The target is 2-amino-4-hydroxy-6-hydroxymethyldihydropteridine diphosphokinase from an uncultured Duncaniella species, possibly just one domain of it.

Target sequence: MVVFLNIGSNCGDRLRFIEMAVERLRLALPGRYVVSKVFESEPWGFESANRFMNVGVGVRTEREYDPLEVLEITQGVQREIDDAPHRDASGGYVDRTIDIDIIMVDDVRMVTPRLTLPHPRMGEREFVMVPLMENMKQLKCCD

Starting nanobody, numbered sequentially along the chain: DVQLQASGGGSVQAGGSLRLSCVASQNDVFDFIDGWYRQVPGSQRERVALIIGRFTMYAGSVEGRFTISRDNAKNSIYLQMNNLKPEDSAVYYCRAVSEGPYWGQGTQVTVSS

All structures and binding effects here come from computation rather than measurement.

Assuming the binder acquires Ile33Ala in CDR1 and Arg95Phe in CDR3, the complex is predicted to be less stable. One replacement trims a hydrophobic side chain and the other swaps a positive charge for a ring. Neither design docks convincingly, so contacts cannot explain the loss, and the starting sequence remains the incumbent, the best design so far.

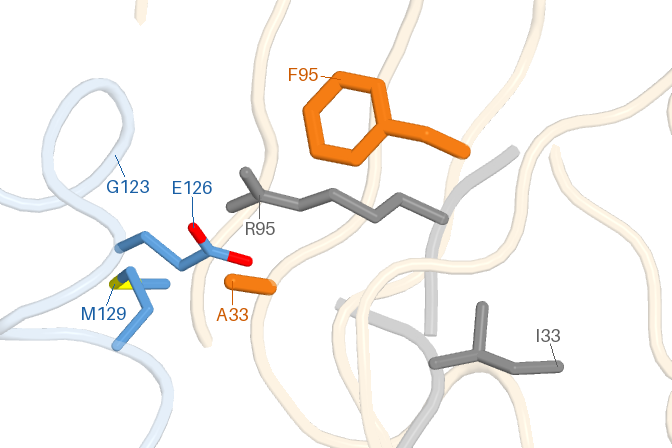
Binder replacements Ile33Ala and Arg95Phe near target Gly123, Glu126 and Met129, with old side chains gray, new ones orange and target residues blue. Throughout, dashed lines are the polar contacts of just the one model drawn; the description keeps to bonds found in a majority of the models.

Predicted binding after Ile33Gly alone is weaker. Glycine removes the side chain and loosens the CDR1 backbone, but without a trustworthy pose I can't say whether either matters.

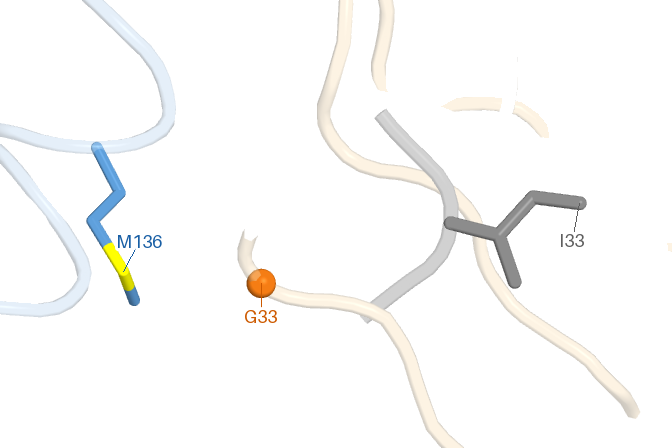
Ile33Gly near target Met136, with the old binder laid onto the new pose.

If I had to sum up the prediction for Val97Glu in a word, it'd be "worse". This puts a carboxylate in place of a small hydrophobic group in CDR3. The binder's placement is still uncertain, and Val97 stays.

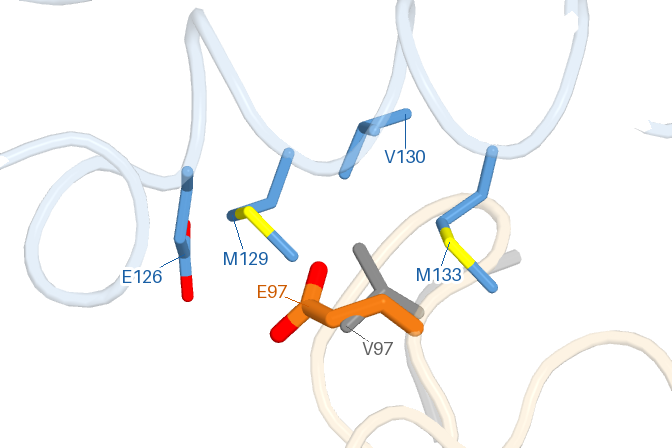
Val97Glu with target Glu126, Met129, Val130 and Met133.

In this binder, Glu99Ile with Gly100Arg is expected to reduce binding. Together they make this stretch of CDR3 bulkier and more positive, but there are no reliable contacts to interpret, and neither is kept.

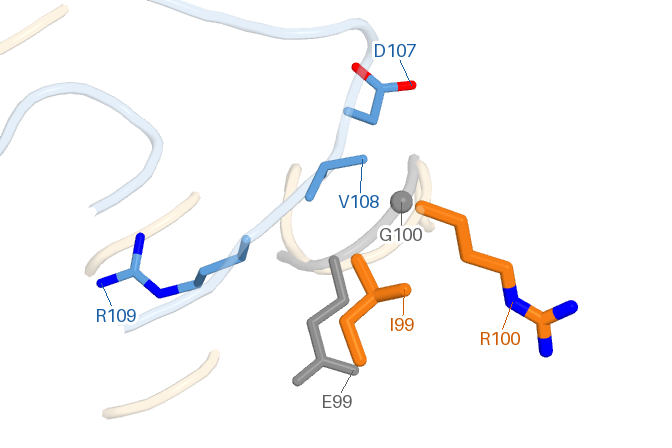
Glu99Ile and Gly100Arg near target Asp107, Val108 and Arg109, with the old binder laid onto the new pose.

With Thr56Leu and Met57Leu in CDR2, the modelled complex seems about as tightly bound as before. The two leucines leave the pose unresolved, and the incumbent stands.

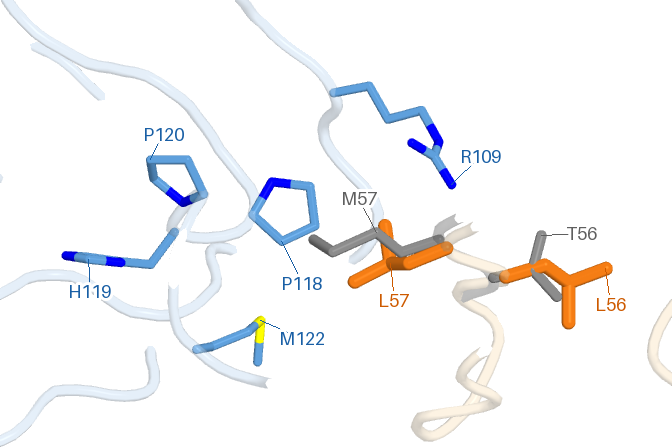
Thr56Leu and Met57Leu with target Arg109, Pro118, His119, Pro120 and Met122.

The variant carrying Met57Thr and Pro101Val is a predicted improvement on the incumbent. The binder now settles into a credible pose, in which its Val101, in CDR3, rests against target Glu126, while its Thr57 makes no consistent contact. Losing the proline may free the loop to fit, but the replacements arrive together and I can't credit either alone. Both are carried forward.

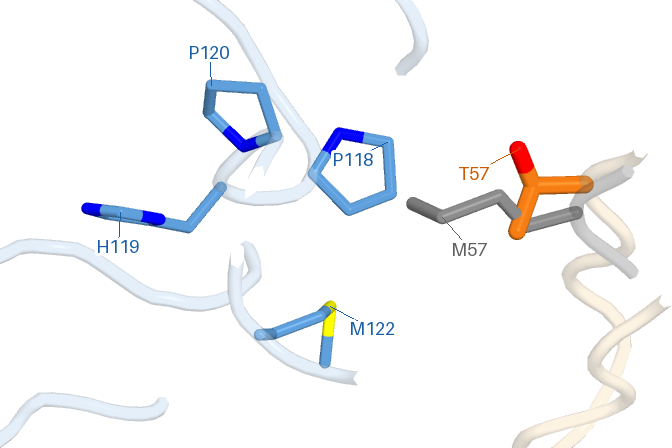
Met57Thr with target Pro118, His119, Pro120 and Met122.

Assuming the binder acquires Ser98Ala, the complex should be about as stable as before, by prediction. Serine and alanine alike only graze target Val130, so the hydroxyl of this CDR3 residue apparently contributes little. The incumbent keeps its serine.

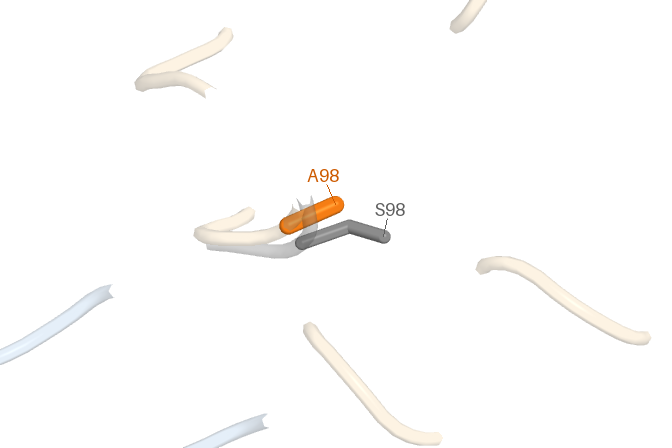
Ser98Ala, with no target residue close enough to be drawn.

Computed binding after Phe55Glu and Val97Glu is far weaker. In the incumbent, CDR2's Phe55 lies against target Met104, Arg109 and Pro118, while Val97 sits on the target's helical Met129, Val130 and Met133. With both glutamates, the model no longer finds a dependable pose. Pressing charges onto two largely nonpolar patches is probably costly. Val97Glu was unfavorable by itself earlier, but that doesn't tell us how this loss divides, and both replacements are dropped.

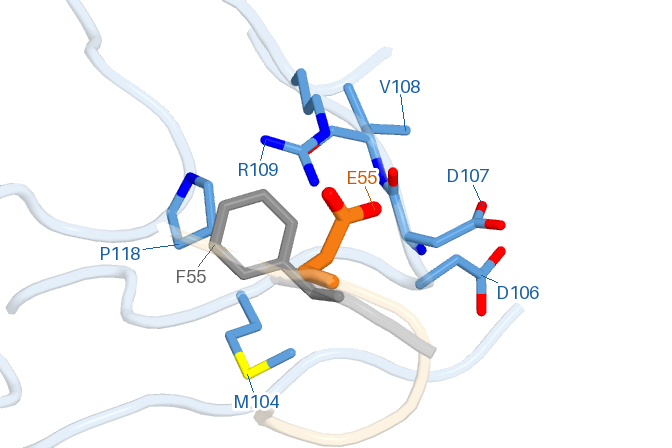
Phe55Glu with target Met104, Asp106, Asp107, Val108, Arg109 and Pro118, the variant laid onto the earlier design's pose.

Summed up briefly, the prediction for Phe55Val is "much better". Valine retains the ring's contacts with target Met104 and Pro118, and meets Asp107 instead of Arg109. Elsewhere, binder Arg47 forms a salt bridge with target Glu124, binder Leu50 reaches target Gly123, and binder Thr57 settles on target Pro118, although binder Phe32 leaves target Met133. My reading is that a smaller side chain, still hydrophobic, lets CDR2 seat more closely. This variant becomes the incumbent.

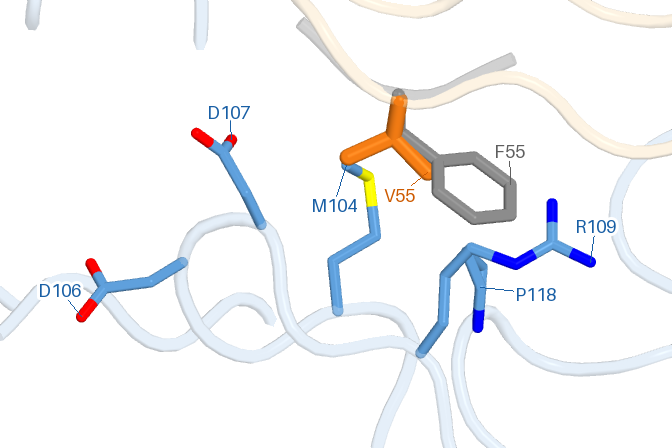
Phe55Val with target Met104, Asp106, Asp107, Arg109 and Pro118.

In this binder, Gly53Tyr with Glu99Met reduces predicted binding. Where CDR2's Gly53 only brushed target Met136, tyrosine leans on it and hydrogen-bonds to target Asp143. Met99 keeps the glutamate's marginal contact with target Val130 and loses the one with target Lys37. The contacts look richer overall, so they don't explain the result. The loop may need glycine's flexibility, but the pair cannot be separated, and neither is kept.

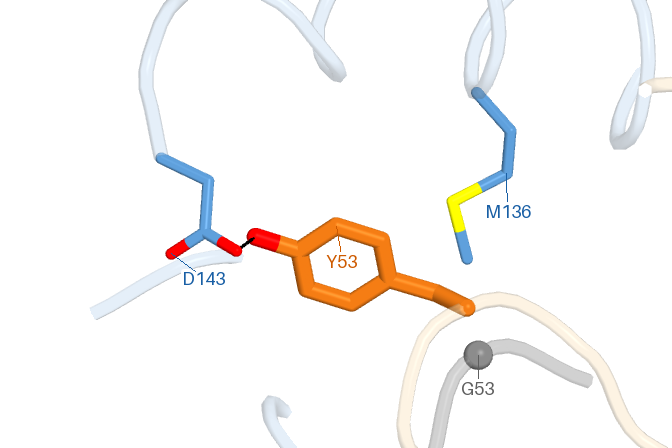
Gly53Tyr with target Met136 and Asp143.

With Glu99Ser, the modelled complex seems about as tightly bound. The glutamate only skims target Lys37 and Val130, and serine still skims Val130. Binder Leu50 also slips off target Gly123, at no evident cost. The charge at 99 appears to do little in this pose, and the incumbent is unchanged.

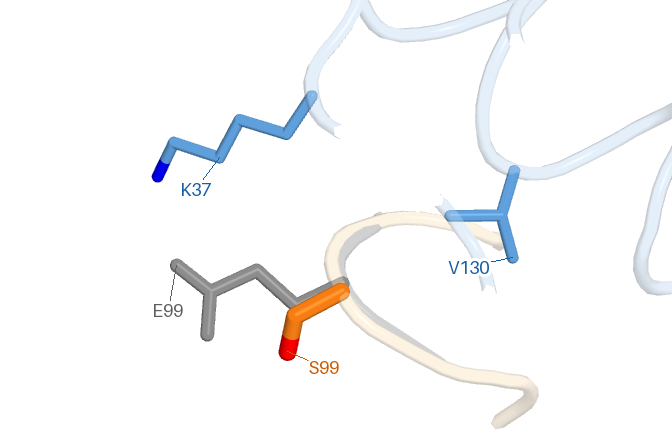
Glu99Ser with target Lys37 and Val130.

The Asp34Gly variant is computed to improve on the incumbent. The aspartate, in CDR1, lay against target Met129, whereas glycine makes no lasting contact. Nearby, binder Phe32 now packs against target Met133, Met136 and Lys140, while binder Leu50 loses target Gly123. I suspect that taking a carboxylate off a methionine removes a desolvation penalty and lets CDR1 lie closer to the helical surface. Gly34 is carried forward.

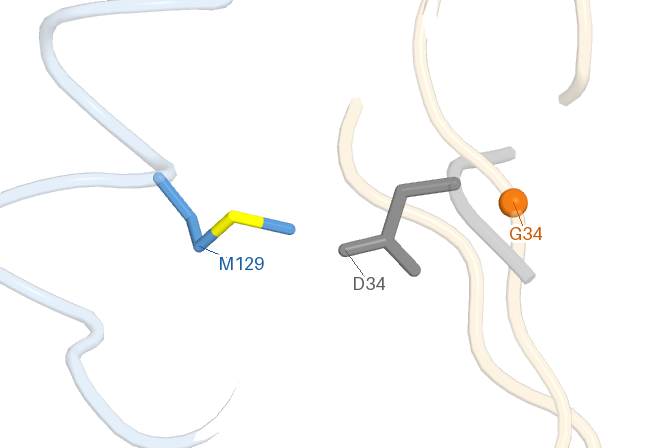
Asp34Gly with target Met129.

Assuming this incumbent acquires Ile33Gly, the complex is predicted to be far less stable. This time the pose offers an explanation: the isoleucine nestles among target Met129, Leu132 and Met133, and glycine holds on to none of them. Binder Phe32, Tyr37 and Leu50 also lose their contacts with target Met133, Gly123 and Met129, respectively. Ile33 looks like a hydrophobic anchor that positions its neighbors, and it stays.

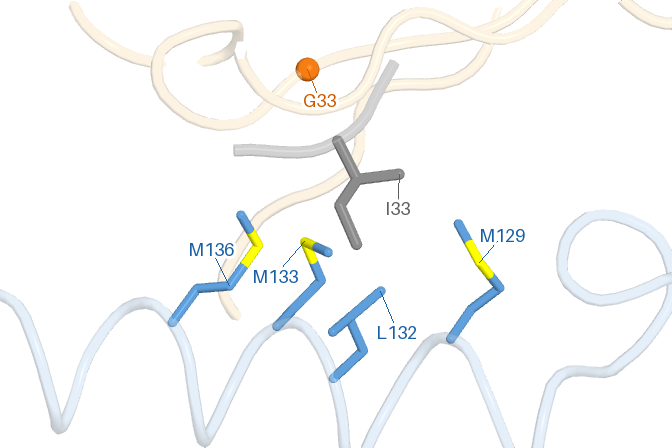
Ile33Gly with target Met129, Leu132, Met133 and Met136.

Binding after Thr56Ile and Glu99Ser is expected to be weaker. Threonine and isoleucine at 56 both sit at the fringe of target Arg109. Binder Glu99, however, now has a salt bridge with target Lys137, which serine exchanges for a glancing contact with target Met133. That could explain why a replacement tolerated earlier now accompanies a loss, though Thr56Ile may contribute too. The incumbent stands.

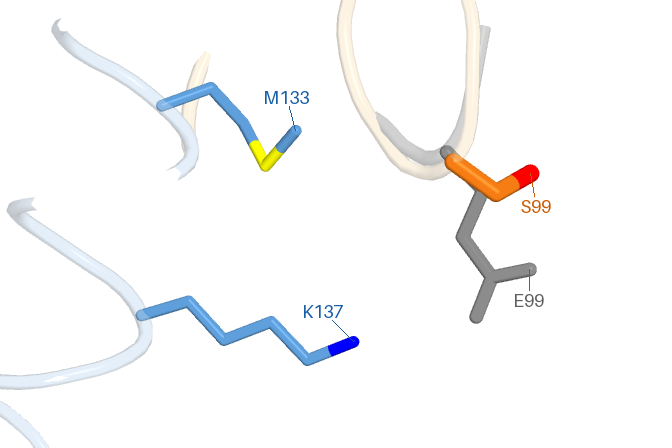
Glu99Ser with target Met133 and Lys137.

For Ile33Gly with Ser98Ala, my short summary of the prediction is "much worse". Position 33 goes from packing against target Met129, Leu132 and Met133 to merely brushing Met133, and position 98 just grazes Met133 either way. Binder Ile52 gains a contact with that methionine, but binder Phe32, Tyr37 and Leu50 lose the same contacts as with Ile33Gly alone. Since that replacement did comparable damage by itself and Ser98Ala was neutral earlier, the missing isoleucine is the likely cause. Neither is kept.

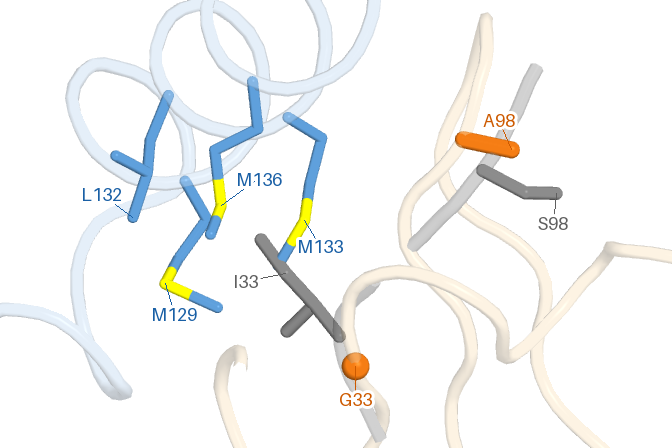
Ile33Gly and Ser98Ala with target Met129, Leu132, Met133 and Met136.

The best design overall carries Asp34Gly, Phe55Val, Met57Thr and Pro101Val. It has a confidently modelled interface and is predicted to bind far better than the start.

Final sequence: DVQLQASGGGSVQAGGSLRLSCVASQNDVFDFIGGWYRQVPGSQRERVALIIGRVTTYAGSVEGRFTISRDNAKNSIYLQMNNLKPEDSAVYYCRAVSEGVYWGQGTQVTVSS

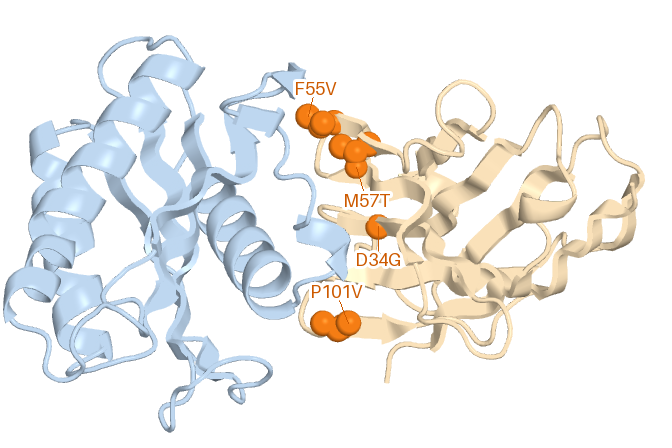
The whole final complex, with the target pale blue, the binder pale orange and the side chains that differ from the start as orange spheres.

What the predictions favor is hydrophobic coverage of the target's methionine-rich helical surface, from Met129 to Met136. The binder supplies Ile33, the best-supported anchor, along with aromatic Phe32 and aliphatic Leu50, Ile52 and Val97, and does better with glycine than aspartate at 34. At the neighboring patch around target Met104 and Pro118, the preference is for a compact hydrophobic residue, valine over phenylalanine, at binder position 55, with Thr57 alongside.

Polar partners surround this core in the final model. Binder Arg54, Glu63, Arg95 and Glu99 form salt bridges with target Asp107, Arg109, Glu126 and Lys137, respectively. Binder Tyr37 and Arg95 hydrogen-bond to the backbone of target Gly123, and binder Val101 rests on target Glu126. Most of these were never tested singly, so their individual worth is uncertain. The predictions argue against stripping the side chain from binder position 33, placing carboxylates on the nonpolar surface, as at 34 and 97, and assuming that more bulk or an extra contact means a better fit.